Computed effects of mutations in a nanobody against a YARHG domain-containing protein from Leptotrichia

The surface covered by the binder combines exposed helix faces with neighbouring loops, and it carries many acidic side chains around a central tyrosine. It belongs to a YARHG domain-containing protein from Leptotrichia; the sequence used may be one domain of that protein. The binder is a nanobody, numbered sequentially along the chain shown. Everything said here about structure and binding comes from computational prediction, not from measurement.

Target sequence: MNENSSSTTVNGSNDFNSNLDLNDLHKLINEVNSGDDSSLSNYIKADLRILRNMVFAEKGFRIQKAGLKEYFEQKSWYNPYIDNQNDISLNIKEKRFLKAVQKYEEN

Starting nanobody, the first reference: EVQLVESGGGLVQAGGSLRLFCAASGFTLDNQLVAWLRQAPGKRREWVALIRKDGSTKYADSVKDRFTISRDNAKNTVSLQMNSLKPEDTAIYFCARHSSSGNPLWGQGTQVTVSS

The predicted pose of the binder on its target:
């Protein structure tokens, strides 16, 4: 038996990798900014979408898309206060990361 | 060292007023988006108000027309004037600064208690 929780959660399992968190994001940002974005090819598009949105969520942006909203609301660090993406200030490392993620998310 | 410190909290009767201050040390607030959030017992932090770099403001519907956020660059502070207070405004109030340099900077919070 067991694994009871895993079989009862099959319904949502294809949408997101529930294991991604800030440590994963920060490691990948550092790798991309060291000139190596190749590990992004190991992530499915749904995970890349989580990582892209996590950059904004960590900075206080309110994520409103269903599924993603619930994902980030489970995170203790998620305290959103900005509703307009134009109010989010990104540094160069974050911008490079987002560009790299977009490359792998679109291809 | 860089920090935000909230002050001005306390006990006030319903219908009363209170003014909170968010003071920055180690950096200036005059180029930064600052927000007030609050956390009532048993709830997550909720956004209350923000003031942008250009001075424009935005408020949560629950506090609109009762609260006013403002910036004082000479004192390096952001304040929240709270009027017509209700028991449901009871919470710990936090200020947060948004910047490109990393995660938002948070203060430690100041307690506001509104008695009926």
């Amino acid at each position: 038996m067991n694994e009871n929780s895993s079989s009862t959660t099959v319904n949502g399992s294809n949408d997101f990798n529930s294991n991604l968190d800030l440590n994963d994001l920060h490691k990948l940002i550092n790798e991309v900014n060291s000139g190596d974005d190749s590990s992004l090819s190991n992530y499915i598009k749904a995970d890349l979408r989580i990582l892209r949105n996590m950059v904004f969520a960590e900075k206080g942006f309110r994520i409103q898309k269903a599924g993603l909203k619930e994902y980030f609301e489970q995170k203790s660090w998620y305290n959103p206060y900005i509703d307009n993406q134009n109010d989010i200030s990104l540094n160069i490392k974050e911008k490079r990361f987002l560009k790299a993620v977009q490359k792998y998310e679109e291809n | 060292e860089v920090q935000l410190v909230e002050s001005g909290g306390g006990l006030v009767q319903a219908g009363g007023s209170l003014r909170l201050f968010c003071a920055a040390s180690g950096f200036t607030l005059d180029n930064q988006l600052v927000a007030w959030l609050r956390q009532a017992p048993g709830k997550r932090r909720e956004w209350v108000a923000l003031i942008r770099k250009d001075g424009s403001t935005k408020y949560a519907d629950s506090v609109k027309d009762r609260f006013t956020i403002s910036r004082d660059n000479a004192k390096n502070t952001v304040s929240l004037q709270m009027n017509s207070l209700k028991p449901e405004d009871t919470a710990i109030y936090f200020c947060a600064r948004h910047s490109s340099s990393g995660n938002p900077l948070w203060g430690q919070g100041t307690q506001v208690t509104v008695s009926s």

In the starting model, the target contributes E58, K59 and D87 from helices, and N79, Y81, I82, D83 and the I88–N91 stretch from loops. The binder's L33, A35, L37, W47 and P104 pack on target Y81. R52 and K58, in CDR2, form salt bridges with target D87 and D83. CDR3 lies along target K59 and the I88–N91 loop, using both side chains and backbone. Each candidate below is compared with the reference of the moment, which changes only when a candidate replaces it.

The first candidate carries L33F. L33 sits in CDR1 and packs on target Y81, I82 and D87. The mutation is predicted to diminish binding strongly, and the reference stays. F33 has no reliably modelled position, so its contacts cannot be read; the larger aromatic ring may simply not fit the space leucine fills.

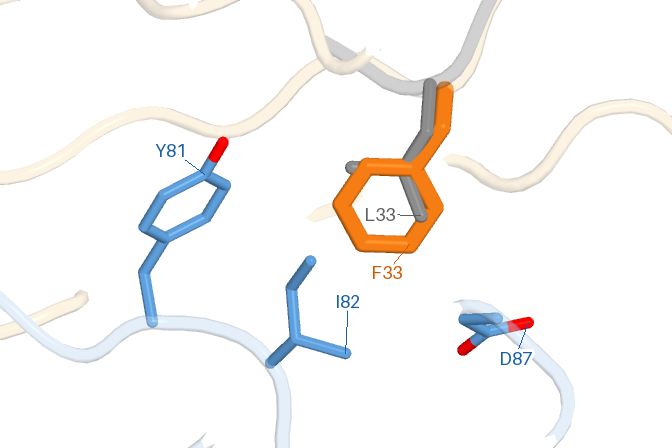
The L33F mutation, with the old side chain in gray, the new one in orange and target residues Y81, I82 and D87 in blue. Only one of the repeated predictions is pictured each time, with dashes for its possible hydrogen bonds; only those that persist from model to model count as bonds in the text.

The next candidate pairs L33I with S100E. L33 makes the contacts just described, while S100, in CDR3, packs on target S89 and forms a backbone hydrogen bond to N91. Predicted binding is reduced, and the reference is kept. I33 now touches only D87, and E100 still packs on S89 but its backbone bonds to K59 instead of N91. The lost hydrophobic contact with Y81 and I82 is a plausible cause, though the pair does not separate the two mutations.

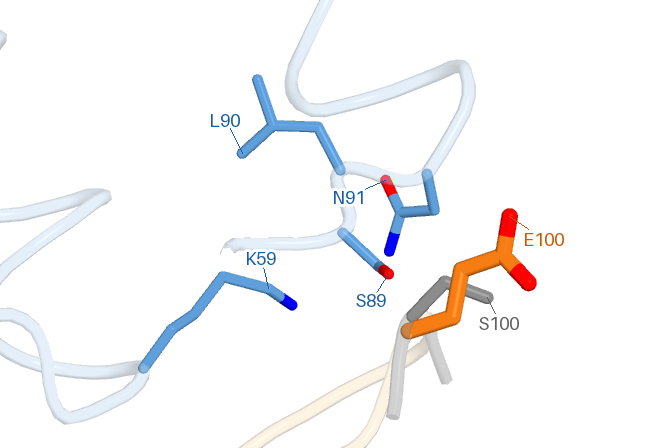
The S100E mutation near target residues K59, S89, L90 and N91.

P104V changes a CDR3 proline that packs on target K59 and Y81. Predicted binding is reduced, so P104 remains. V104 makes no lasting contact with the target, L33 loses Y81, and the H98 side chain loses its hydrogen bonds to the backbone of K59 and S89. Valine lacks proline's constrained backbone, which may let the loop shift.

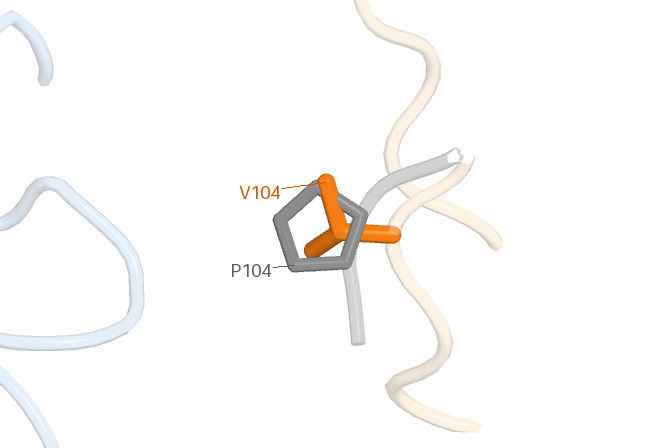
The P104V mutation, with the old binder laid onto the new pose and no target residue close enough to be drawn.

S101T alters a CDR3 serine that makes only marginal contact with target N91. Predicted binding is essentially unchanged, and the reference keeps S101. T101 lies at the edge of both K59 and N91, so the extra methyl group appears to add little.

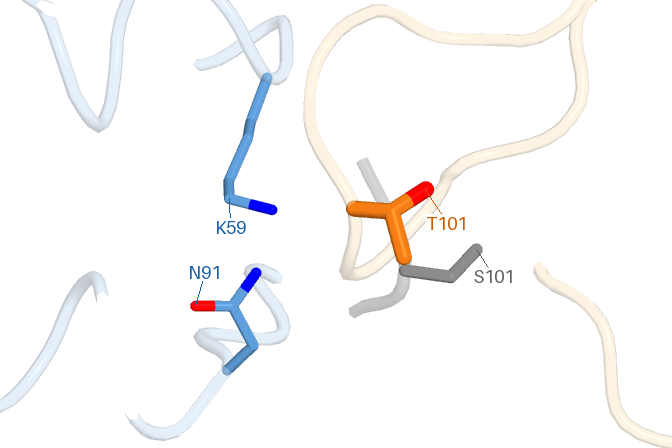
The S101T mutation near target residues K59 and N91.

R52Y replaces the CDR2 arginine that packs on target D87 and forms a salt bridge with it. The mutation is predicted to diminish binding severely, and R52 stays. No dependable placement emerges for Y52. Tyrosine is neutral and cannot replace the salt bridge, which probably contributes to the loss.

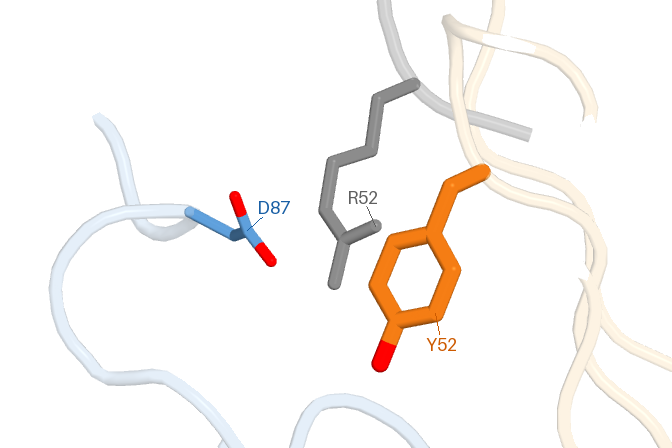
The R52Y mutation near target residue D87.

H98R affects a CDR3 histidine that packs on target K59, I82 and I88, while its side chain hydrogen-bonds to the backbone of K59 and S89. Predicted binding is sharply reduced, and the reference is retained. The model does not place R98 with confidence. A likely difficulty is the added positive charge close to K59.

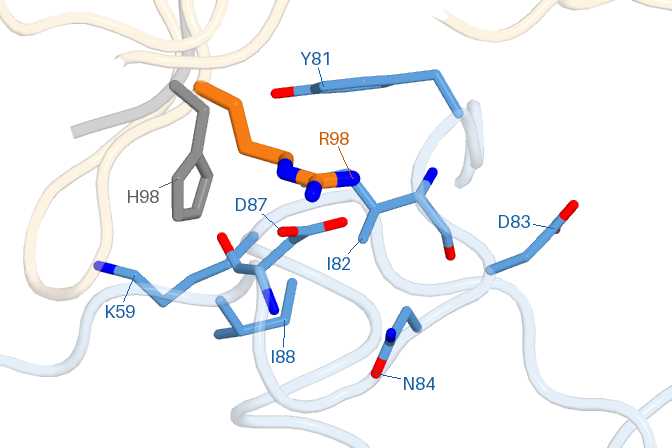
The H98R mutation, with the variant laid onto the earlier design's pose near target residues K59, Y81, I82, D83, N84, D87 and I88.

P104K returns to the proline that packs on target K59 and Y81. This mutation, too, is predicted to diminish binding by a large margin, leaving the reference as it was. K104 cannot be located reliably. Its positive charge would sit poorly beside K59, a reasonable inference for the drop.

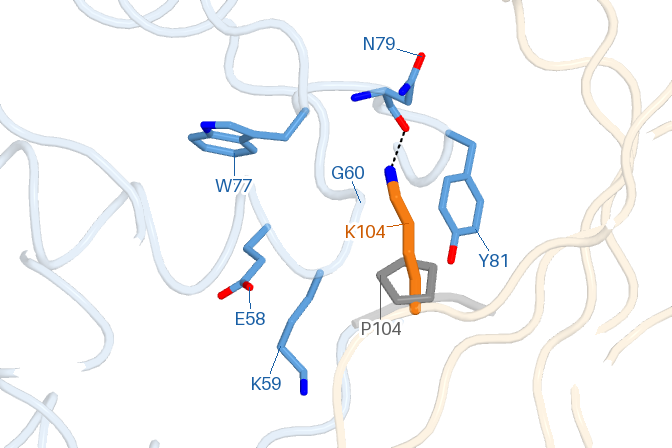
The P104K mutation near target residues E58, K59, G60, W77, N79 and Y81.

Another candidate combines R52K with P104F, changing the arginine paired with target D87 and the proline packed on K59 and Y81. Predicted binding falls heavily, and neither mutation is kept. Neither new side chain has a trustworthy position. Lysine preserves the positive charge, so loss of charge does not explain the result, and the two effects cannot be separated.

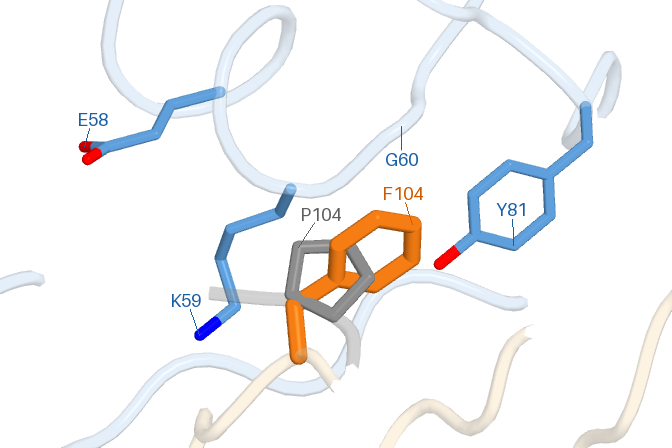
The P104F mutation, with the variant laid onto the earlier design's pose near target residues E58, K59, G60 and Y81.

S100P and G102S are tested together in CDR3. S100 packs on target S89 and bonds through its backbone to N91; G102 forms a backbone hydrogen bond to K59. The pair is predicted to diminish binding, and the reference stands. P100 keeps the old contacts and adds a backbone bond to K59, whereas S102 loses its bond and only grazes K59. That loss may matter, but the pair leaves the cause open.

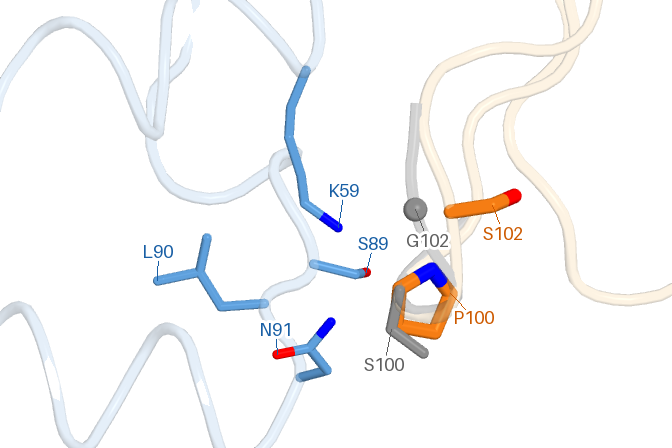
The S100P and G102S mutations near target residues K59, S89, L90 and N91.

K53P and S101D also come as a pair. K53, in CDR2, has no lasting target contact, and S101 makes marginal contact with N91. Predicted binding is improved, so both mutations enter the reference. Neither P53 nor D101 makes a steady contact with the target, so the contacts do not explain the gain, and credit cannot be assigned to either mutation.

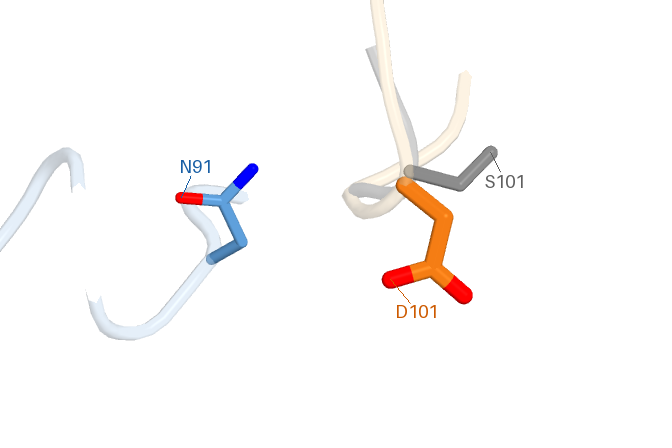
The S101D mutation near target residue N91.

N103P changes a CDR3 asparagine that packs on target E58 and hydrogen-bonds to it. The mutation is predicted to boost binding greatly, and P103 joins the reference. The bond to E58 disappears but the packing remains, and the backbone of S100 gains a hydrogen bond to K59. Proline restricts the backbone, which may hold the loop in a favourable shape.

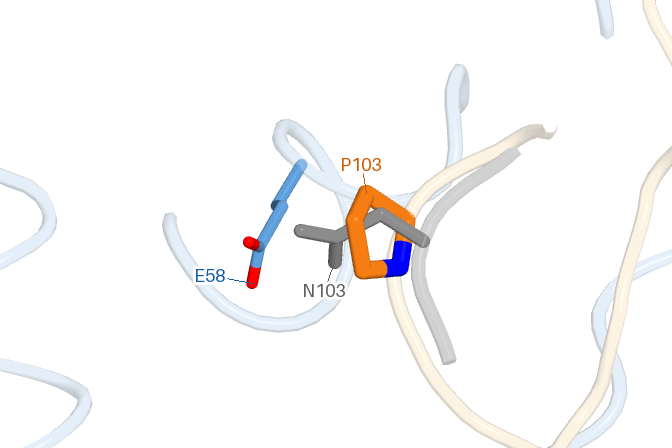
The N103P mutation near target residue E58.

S99M alters a CDR3 serine whose backbone hydrogen-bonds to target K59. Predicted binding shows no clear change, and S99 is retained. M99 keeps the same backbone bond, which suggests that the side chain here matters little.

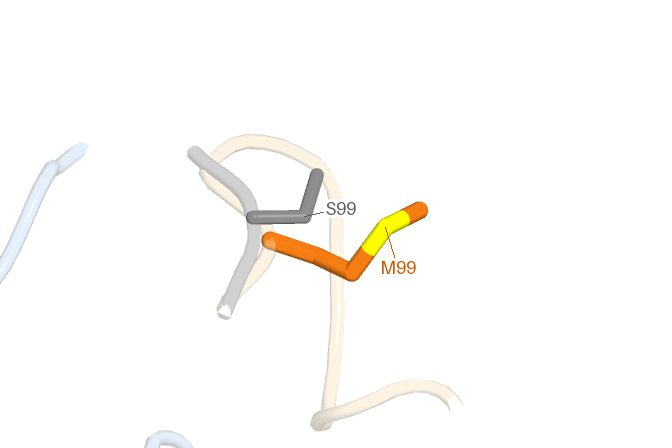
The S99M mutation, with no target residue close enough to be drawn.

A35F and K58H are made together. A35, in CDR1, packs on target Y81, and K58 forms a salt bridge with D83. Predicted binding is drastically reduced, and the reference keeps both original residues. F35 still packs on Y81 and H58 hydrogen-bonds to D83, but H98 loses packing on S89, P103 on E58 and P104 on K59. The bulk of phenylalanine may displace the binder, although the pair does not prove it.

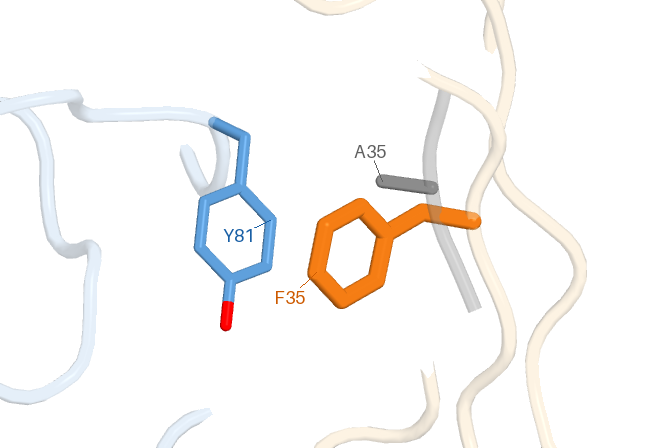
The A35F mutation near target residue Y81.

K58N tests the residue paired with target D83 on its own. Predicted binding is about the same, and K58 stays in the reference. N58 makes no lasting contact, so the salt bridge is lost with little apparent cost; being a surface contact, it may contribute only weakly.

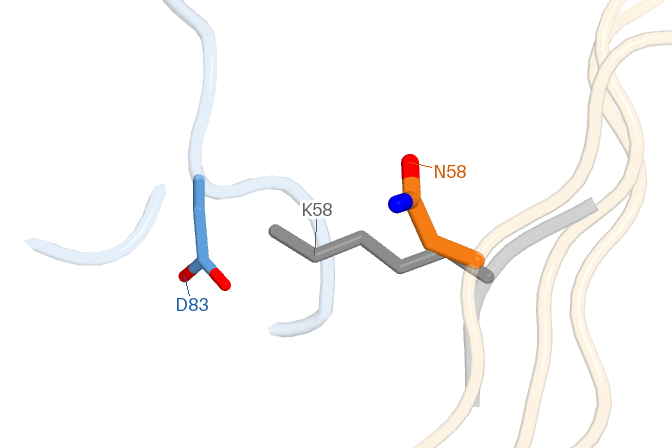
The K58N mutation near target residue D83.

R97N and S100G are introduced together in CDR3. R97 makes slight contact with target Y81; S100 packs on S89 and bonds through its backbone to K59 and N91. The pair is predicted to diminish binding, and neither mutation is adopted. N97 gains a backbone bond to Y81, but G100 keeps only a backbone-to-backbone bond with N91, and H98 loses packing on S89. Glycine's missing side chain could account for part of this, though R97N remains a possible contributor.

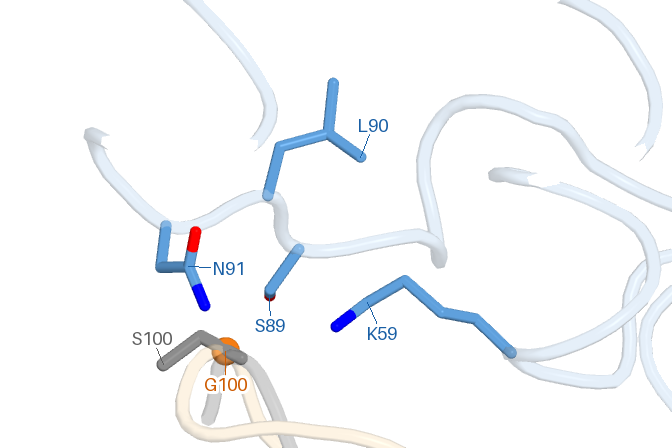
The S100G mutation near target residues K59, S89, L90 and N91.

D101G revisits the aspartate brought in earlier, which lies at the margin of target K59 and N91. Predicted binding is improved, and G101 replaces D101 in the reference. G101 makes slight contact with K59, N91 and E94, and the backbone of G102 gains a hydrogen bond to E94. One backbone bond from S100 to N91 is lost, while a backbone-to-backbone bond remains. Removing a negative charge near E94 may help.

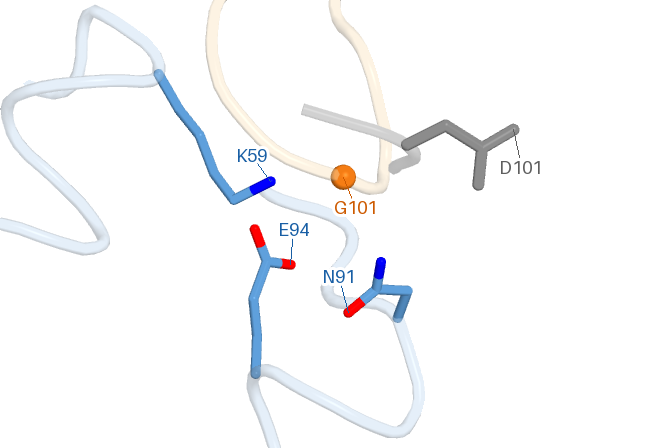
The D101G mutation near target residues K59, N91 and E94.

N31D changes a CDR1 residue with no lasting target contact. Predicted binding holds steady, and N31 is kept. D31 makes no lasting contact either, which fits the flat result.

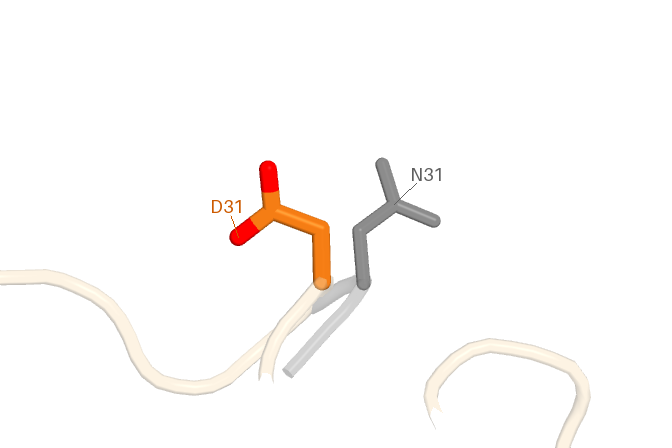
The N31D mutation, with no target residue close enough to be drawn.

P103I removes the proline that packs on target E58. The mutation is predicted to diminish binding greatly, and P103 stays. Yet I103 packs on both L22 and E58, L33 regains Y81, and H98 and S100 regain hydrogen bonds to K59 and N91. These added contacts do not explain the loss; isoleucine's less restricted backbone is one possibility.

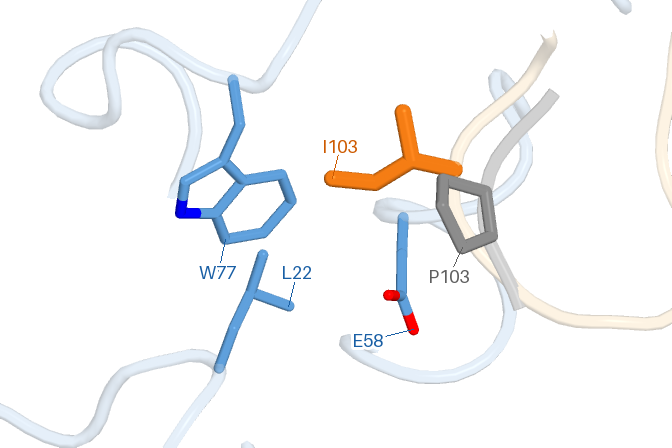
The P103I mutation near target residues L22, E58 and W77.

L33N returns to the CDR1 leucine, which in this reference packs on target I82 and D87. Predicted binding is markedly reduced, and L33 is retained. N33 has no reliable modelled position. A polar side chain is probably a poor substitute for leucine's hydrophobic packing on I82.

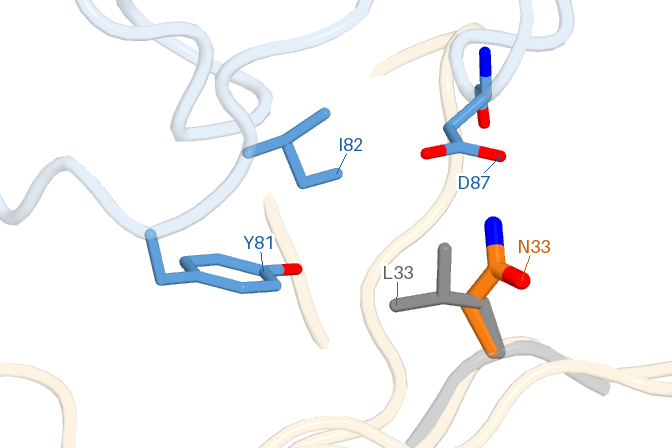
The L33N mutation, with the variant laid onto the earlier design's pose near target residues Y81, I82 and D87.

The best design overall is therefore the starting nanobody with K53P, S101G and N103P, and its predicted binding is far stronger than at the start.

Best design: EVQLVESGGGLVQAGGSLRLFCAASGFTLDNQLVAWLRQAPGKRREWVALIRPDGSTKYADSVKDRFTISRDNAKNTVSLQMNSLKPEDTAIYFCARHSSGGPPLWGQGTQVTVSS

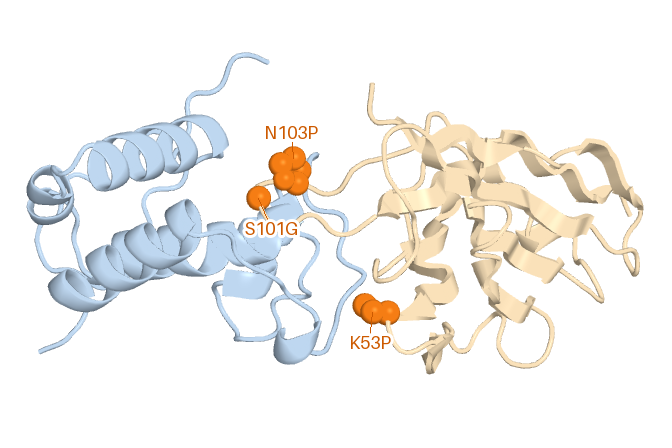
The whole final complex, with the target in pale blue, the binder in pale orange and the side chains that differ from the start shown as orange spheres.

Overall, the predictions favor a binder that surrounds target Y81 with compact hydrophobic packing, places a positive charge against D87 and lays a well-shaped CDR3 along K59 and the S89–N91 loop. At 33 they favor leucine: phenylalanine and asparagine do much worse alone, and isoleucine does worse within a pair. Small alanine at 35 looks sensible, but the evidence against phenylalanine comes from a pair. Arginine is favored over tyrosine at 52, whereas lysine there has not been tested alone.

In CDR3, the predictions favor histidine over arginine at 98 and proline at 104, where valine and lysine each do worse alone. Proline is also favored at 103, over both asparagine and isoleucine, and glycine over aspartate at 101. Serine at 100 and glycine at 102 seem worth keeping, although their replacements were tested only in pairs. The changes at 31, 58 and 99 have little predicted effect, so those positions offer some freedom. What to avoid, on this evidence, is extra positive charge beside K59, a polar residue in place of L33, and judging a CDR3 mutation by its number of contacts alone.